A phenylalanine in a loop, next to a proline, is the most distinctive residue of this site on a BACK domain-containing protein from Burkholderiaceae. Here a 69-residue minibinder is explored through a ranked series of variants. All structures and effects on binding come from computational prediction, not from laboratory tests.

Target sequence: MSLSTTLIAAGVDRTLMRGITSEHLCEIEHRRPRIAASAEFLHSALNATLSPHTRMRCIFESIYLSSCELSEAQNLSLERVAHPSINIVSAAATVLDLTCSDILELRALTEWAASNSPFTPQLKLEDACTLARVVVVNTIRFFAKLRG

Starting binder sequence: MPRDFSPEQLAYLRRYAADYADFAERNPGAPARLNRLIGRDIYSVMETVAEPELRRILLDLSEAFLRRA

Computed backbone of the complex, before any changes:
């Protein structure tokens, strides 16, 4: 499934993708496979047959893969970095100029993921999905702008 | 370090395991990346559980998902 089709299936509407062309998405899909994988996990998070815990893990993995790609673009090494790393998520939040509220939610979700808790975090699944959509779209927009 | 969970927490974890077993049965074509994430997640949860029966259930389930990865 193409990156464009995956984003639509993941609930990323045309308003969120304003200014991003099909040519941008094709190039990103080819050059940056972590972003394609990020979109796939976001789409998987919408699968109601998954447990809520798994859906939340998919949401976090989507955020984290996009964050990793941003770290590479900023010349930050991913070598010997724990999964998950709060530094990778925090750096992504700065690059994407996320709101203070989004940053607090990202931190809470990252701490939950790092704990390996078998229980879901306090963050509602719908809110986590919205956050992941923002991260994925802003990551794509970041790389679309680098083109030129 | 394994932890002793309350009866309510153990019941939740048994449902968590049952839900993954049901997922595996209903989704034989799930993507390899998703199966790997689930398998690793279950393994990490298993490591926190002190109760031997539940640890065995979670370990077996984790291995089943990782074989699909």
């Amino acid at each position: 499934m193409s990156l464009s089709t995956t984003l639509i299936a993941a609930g990323v509407d045309r308003t969120l993708m304003r200014g991003i062309t099909s040519e941008h998405l094709c190039e990103i899909e080819h050059r940056r496979p972590r972003i394609a994988a990020s979109a796939e996990f976001l789409h998987s998070a919408l699968n109601a047959t998954l447990s809520p815990h798994t859906r939340m893990r998919c949401i976090f993995e989507s955020i984290y893969l996009s964050s990793c790609e941003l770290s590479e673009a900023q010349n930050l090494s991913l070598e010997r970095v724990a999964h998950p790393s709060i530094n990778i998520v925090s750096a992504a939040a700065t690059v994407l100029d996320l709101t203070c509220s989004d940053i607090l939610e990202l931190r809470a979700l990252t701490e939950w993921a790092a704990s390996n808790s078998p229980f879901t975090p306090q963050l509602k699944l719908e809110d986590a999905c919205t956050l992941a959509r923002v991260v994925v779209v802003n990551t794509i927009r970041f790389f679309a702008k680098l083109r030129g | 370090m394994p932890r002793d969970f309350s009866p309510e927490q153990l019941a939740y974890l048994r449902r968590y395991a049952a839900d993954y077993a049901d997922f595996a049965e209903r989704n034989p074509g799930a993507p390899a990346r998703l199966n790997r994430l689930i398998g690793r997640d279950i393994y990490s949860v298993m490591e926190t559980v002190a109760e031997p029966e539940l640890r065995r259930i979670l370990l077996d389930l984790s291995e089943a998902f990782l074989r699909r990865a």

At the start, binder Phe5, Gln9 and Tyr12 gather around that phenylalanine, target Phe119. Further along its first helix, the binder meets target Thr49, Leu50, His53 and Thr54, while its second helix crosses target Phe41, Arg57 and Glu61 and reaches Pro118. Each variant is made from, and compared with, the best design so far, called the parent sequence.

Does Y20N improve the binder's predicted affinity for the target?

Prediction: Yes, affinity improves greatly. In the binder's first helix, Tyr20 both presses against target Thr54 and hydrogen-bonds to it. Asn20 keeps the hydrogen bond without the bulk, and binder Asp19 now reaches target Ser51. The smaller polar side chain probably lets the helix sit more snugly. Y20N is carried forward.

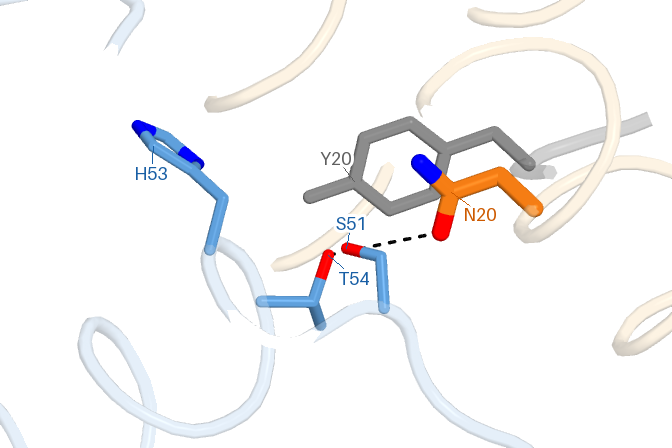
Y20N is shown with the old side chain gray, the new one orange, and target Ser51, His53 and Thr54 blue. Dashes in these pictures mark polar contacts in a single prediction; the text goes by what most predictions agree on, which may be fewer bonds.

Would you keep the L37D variant or drop it?

Prediction: Drop it; modelled binding suffers badly. Leu37, in the binder's second helix, nestles among target Phe41, Arg57, Cys58 and Glu61. With aspartate there, the binder cannot be placed reliably. A short, charged side chain is presumably a poor substitute for that hydrophobic packing, especially near a glutamate.

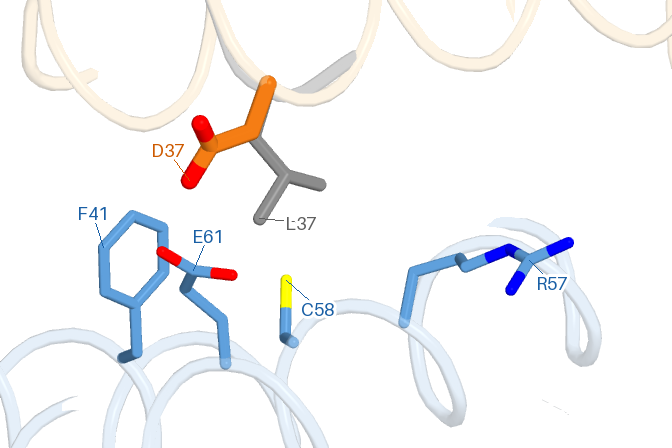
L37D is overlaid on the parent's pose beside target Phe41, Arg57, Cys58 and Glu61.

Is F23V deleterious to binding of the target?

Prediction: No, it is neutral. Phe23, in the binder's first helix, touches target Thr49 and Leu50, whereas valine reaches only Leu50. Binder Arg26 and Asn27 pick up contacts with that target loop, perhaps offsetting the loss of binder Asp19's contact with target Ser51 and binder Asn20's hydrogen bond to target Thr54. The parent sequence keeps Phe23.

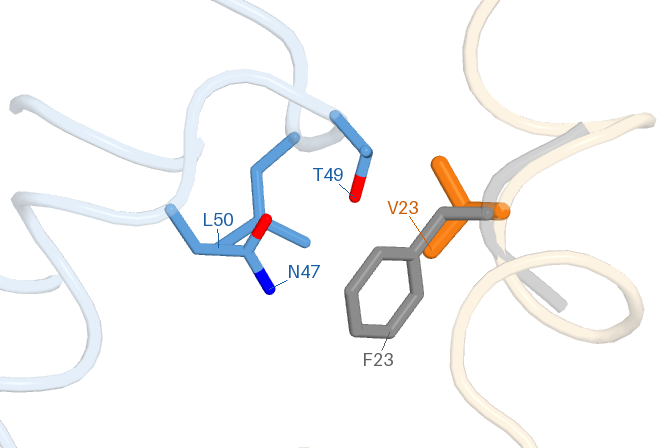
F23V is shown with target Asn47, Thr49 and Leu50.

For the L34K variant, in which direction, if any, does binding move?

Prediction: Downward; computed binding deteriorates sharply. Leu34, in the binder's second helix, rests against target Ser44, and the lysine variant has no dependable bound arrangement. The likely cost is putting a charge where the interface shields it from water.

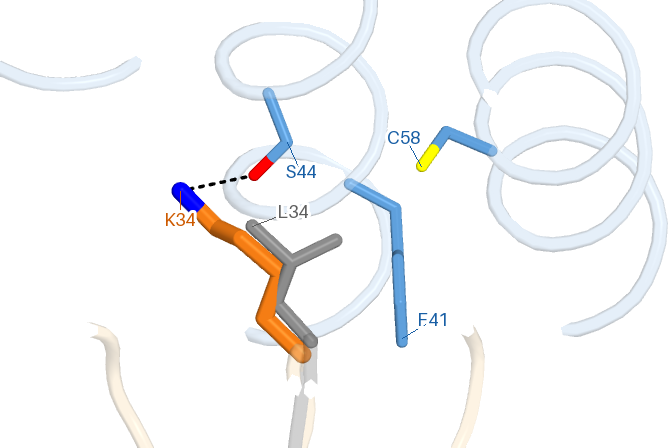
L34K is shown with target Phe41, Ser44 and Cys58.

Could F23H strengthen the binder's hold on the target?

Prediction: No, binding likely stays level. Histidine preserves the ring's contacts with target Thr49 and Leu50, and both it and binder Asn27 form hydrogen bonds to Thr49. These may merely replace bonds to water, which would leave little net gain. The mutation is not adopted.

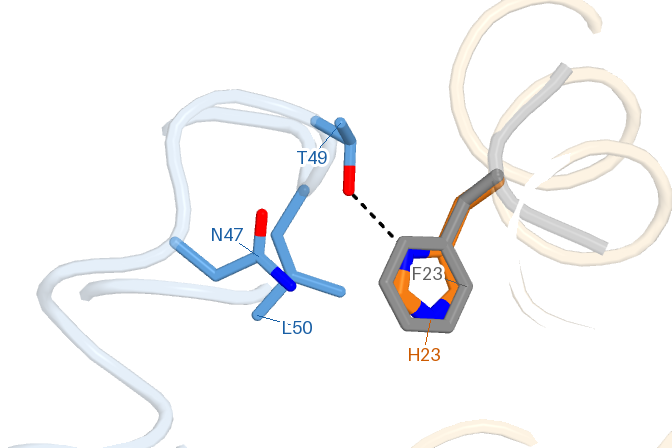
F23H appears beside target Asn47, Thr49 and Leu50.

Can you tell whether R33L improves predicted affinity?

Prediction: Affinity is steady. Arg33, in the binder's second helix, lies against target Ala37 and Phe41, and leucine retains only the Phe41 contact. This suggests that neither the positive charge nor the reach to Ala37 is essential. Arg33 stays.

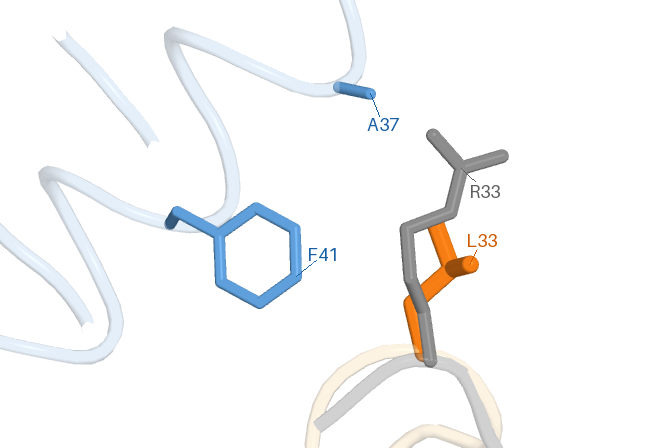
R33L is shown with target Ala37 and Phe41.

Should the F5P variant be kept or dropped?

Prediction: Drop it; binding is expected to suffer. From the binder's opening loop, Phe5 leans on target Pro118 and Phe119. Proline makes no lasting contact, and binder Leu13 also loses touch with Phe119. Proline's small ring probably cannot cover this hydrophobic patch as an aromatic side chain does.

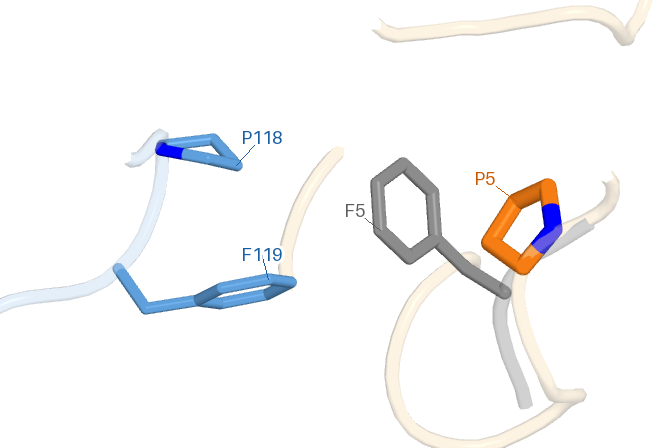
F5P is shown with target Pro118 and Phe119.

Does Q9I harm binding of the target?

Prediction: Yes, it is strongly deleterious. Isoleucine still touches target Phe119 from the binder's first helix, as Gln9 does. However, binder Phe5 and Thr48 lose target Pro118, and binder Leu13 loses Phe119. Isoleucine may disturb how the surrounding residues fit this loop, although the contacts leave the size of the penalty unexplained.

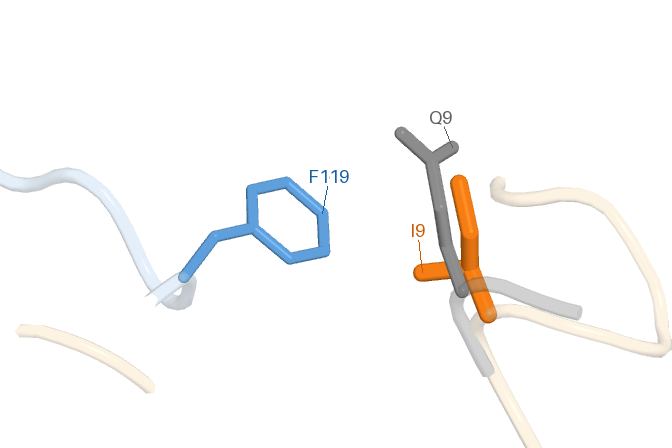
Q9I appears beside target Phe119.

Which way, if at all, does D19M shift binding?

Prediction: Upward; modelled binding improves. Asp19, in the binder's first helix, contacts target Ser51. Methionine keeps that contact and extends to target Pro52, while binder Phe23 lets go of target Thr49. The benefit may owe more to removing a negative charge from the interface than to the added reach. D19M joins Y20N in the parent sequence.

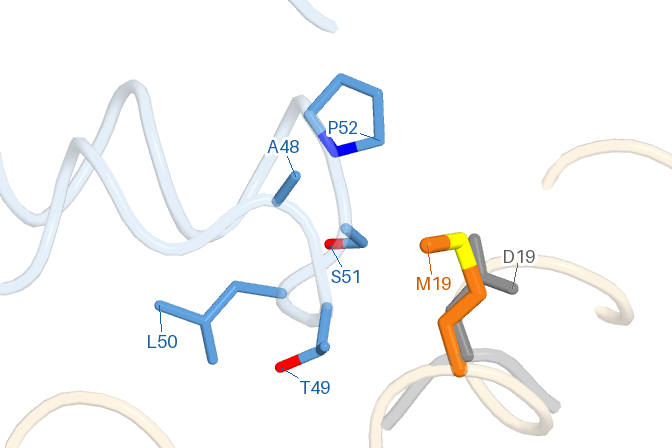
D19M is shown with the target stretch from Ala48 to Pro52.

Could I38E boost binding to the target?

Prediction: No, it likely reduces binding severely. Ile38, in the binder's second helix, sits against target Thr54, and with glutamate no convincing complex emerges. Burying a carboxylate in place of a hydrocarbon side chain is the probable obstacle.

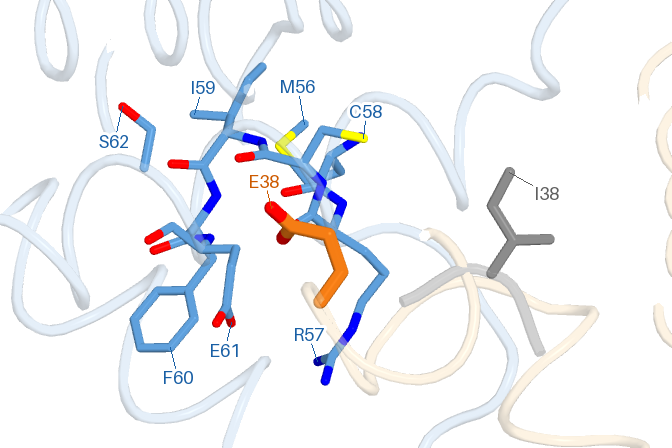
I38E is overlaid on the parent's pose near target Arg57, Cys58 and Glu61.

Does M46A raise the binder's computed affinity?

Prediction: No, affinity holds steady. Neither methionine nor alanine makes a persistent target contact from this position in the binder's second helix, so trimming the side chain apparently takes nothing from the interface. The parent sequence retains Met46.

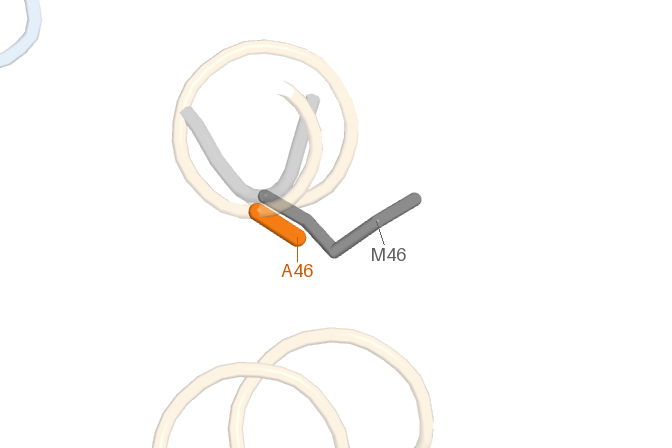
M46A is shown with no target residue close enough to draw.

Would you hold on to the L37W variant or let it go?

Prediction: Let it go; modelled binding suffers heavily. Tryptophan still meets target Phe41, Arg57 and Glu61 but loses leucine's contact with Cys58. New contacts from binder Tyr16 and Asn20 to target Ser51, and from binder Phe23 to target Asn47, do not compensate. The indole ring seems too large to settle where leucine does, so hydrophobicity alone is not enough.

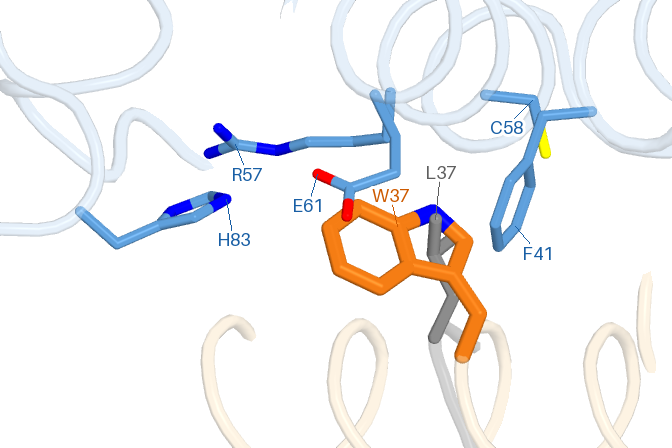
L37W is shown with target Phe41, Arg57, Cys58, Glu61 and His83.

Is M19T detrimental to binding?

Prediction: No, it is neutral. Threonine keeps methionine's contact with target Ser51 and gives up Pro52, so the Pro52 contact looks dispensable. Both residues are uncharged, which supports the idea that losing the aspartate is what matters at this binder position. Met19 remains in the parent sequence.

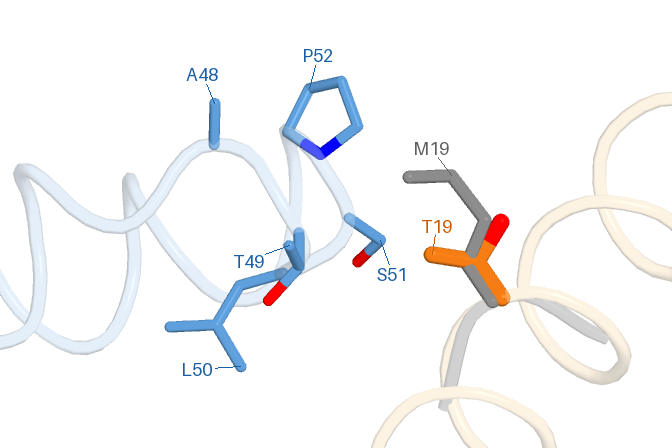
M19T appears beside the target stretch from Ala48 to Pro52.

For the L13F variant, what is the direction of any change in binding?

Prediction: There is no clear change. From the binder's first helix, leucine and phenylalanine both lie against target Pro118 and Phe119. There appears to be room for either hydrophobic shape, with no reward for the ring. Leu13 is retained.

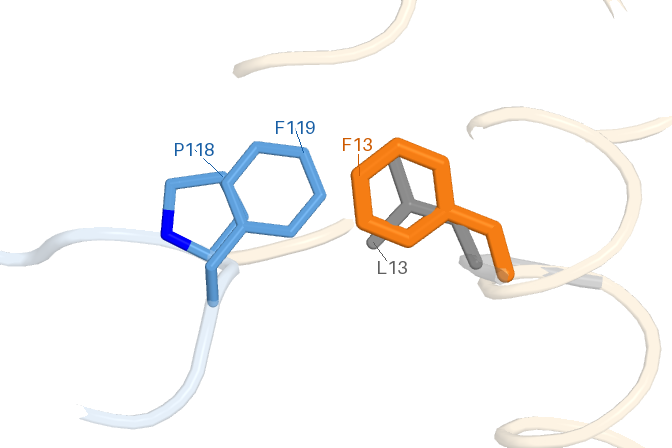
L13F is shown with target Pro118 and Phe119.

Might F23I tighten the binder's grip on the target?

Prediction: No, it is expected to weaken binding greatly. Isoleucine touches target Thr49 as well as Leu50, which Phe23 already contacts, but binder Asn20 loses its hydrogen bond to target Thr54. That bond also disappears, without penalty, when F23V is made in an earlier parent sequence, so the contacts do not fully explain this result.

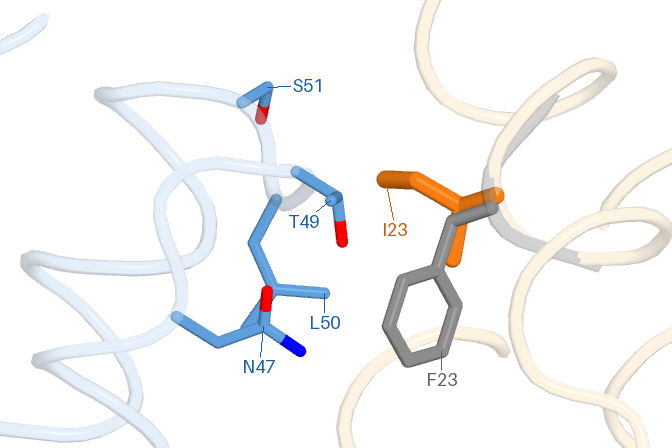
F23I is shown with target Asn47, Thr49, Leu50 and Ser51.

Would you say that L34F improves predicted affinity?

Prediction: No, affinity drops. Phenylalanine keeps leucine's contact with target Ser44 and adds Leu50 and Cys58, but binder Leu37 parts from target Arg57. The larger ring may crowd its neighbour one helical turn away. Touching more of the target need not mean fitting it better.

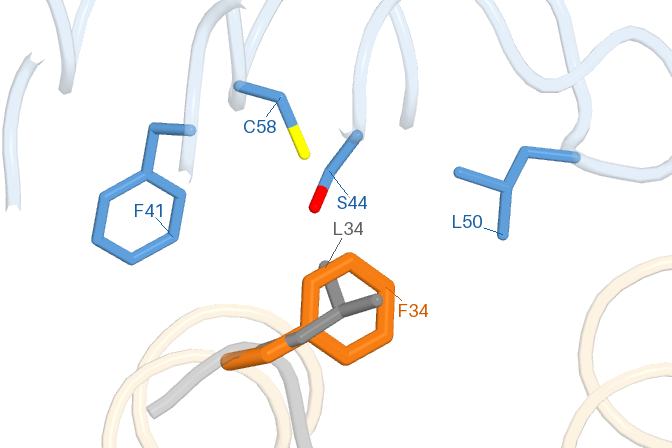
L34F is shown with target Phe41, Ser44, Leu50 and Cys58.

Is Y16N a variant to keep or to drop?

Prediction: Keep it; computed binding improves. In the binder's first helix, Tyr16 rests on target His53, whereas Asn16 meets target Ser51. Binder Asn20 gains a hydrogen bond to the Ser51 backbone, binder Asp41 gains one to target Thr54, and binder Ile38 reaches target Leu50. Removing the bulky ring plausibly lets both helices settle closer. Y16N enters the parent sequence.

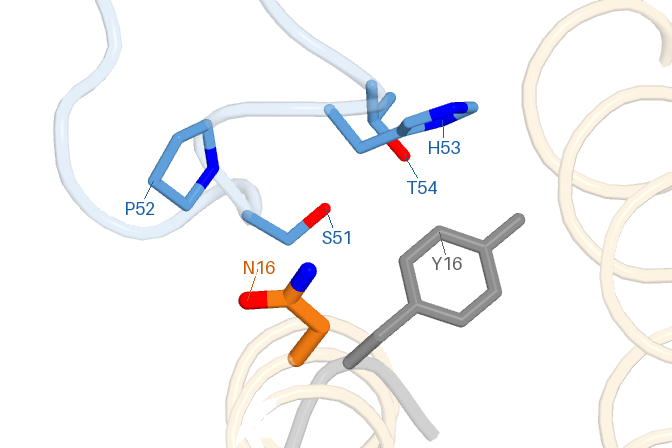
Y16N is shown with target Ser51, Pro52, His53 and Thr54.

Is T48Q damaging to binding of the target?

Prediction: No, it is neutral. Thr48, in the binder's second helix, touches target Asn116 and Pro118, while glutamine instead hydrogen-bonds to the Asn116 backbone. Binder Ile38, Asp41 and Ser44 lose their respective links to target Leu50, Thr54 and Asn116. The new bond may balance these losses, or they may matter little. Thr48 stays.

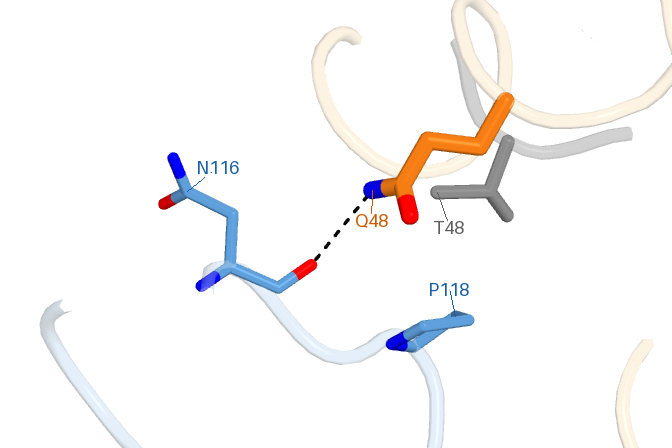
T48Q appears beside target Asn116 and Pro118.

Does Q9V move binding up, down or not at all?

Prediction: Binding shows no real shift. Valine maintains glutamine's contact with target Phe119, although binder Tyr12 loses Phe119 and binder Leu13 loses both that residue and target Pro118. Unlike Q9I, this mutation leaves binder Phe5 and Thr48 on Pro118, which may explain the difference, though the parent sequences also differ. Gln9 is retained.

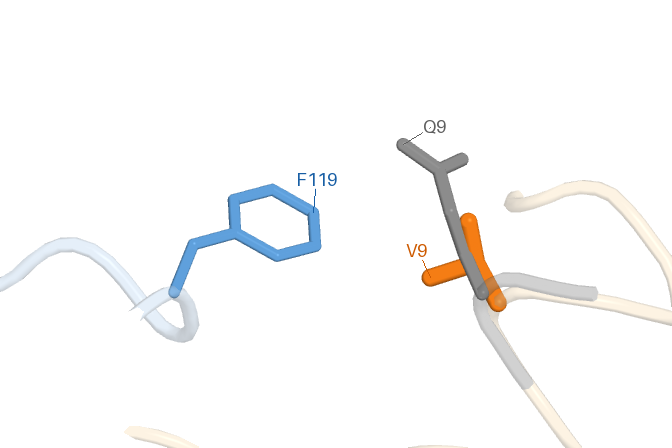
Q9V is shown with target Phe119.

The best design overall is Y16N/D19M/Y20N, which ranks far above the start and has a confidently predicted interface.

Final binder sequence: MPRDFSPEQLAYLRRNAAMNADFAERNPGAPARLNRLIGRDIYSVMETVAEPELRRILLDLSEAFLRRA

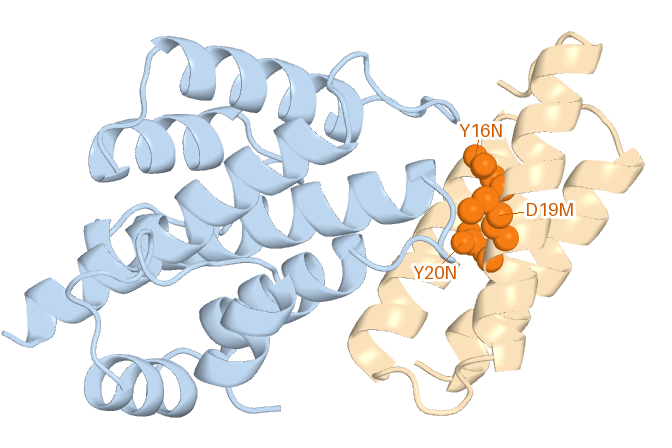
The whole complex is shown with the target pale blue, the binder pale orange and the Y16N/D19M/Y20N side chains as orange spheres.

For this target, the predictions favor medium-sized aliphatic side chains on the binder's second helix: Leu34 against target Ser44, Leu37 among target Phe41, Arg57, Cys58 and Glu61, and Ile38 against target Leu50 and Thr54. Beside them, binder Asp41 forms a salt bridge with target Arg57 and hydrogen bonds with His53 and Thr54, although no variant tests its importance.

Facing the target from Ser51 to Thr54, they favor compact, polar asparagine over tyrosine at binder positions 16 and 20, and an uncharged residue such as methionine or threonine at 19. Around target Pro118 and Phe119, they favor phenylalanine at binder position 5, with leucine or phenylalanine at 13 and glutamine or valine at 9. Binder positions 33, 46 and 48 tolerate the mutations tried, and 23 accepts histidine or valine in an earlier parent sequence.

The binder changes that the predictions disfavor are charge at positions 34, 37 and 38, aromatic bulk at 34 and 37, proline at 5, and isoleucine at 9 or 23.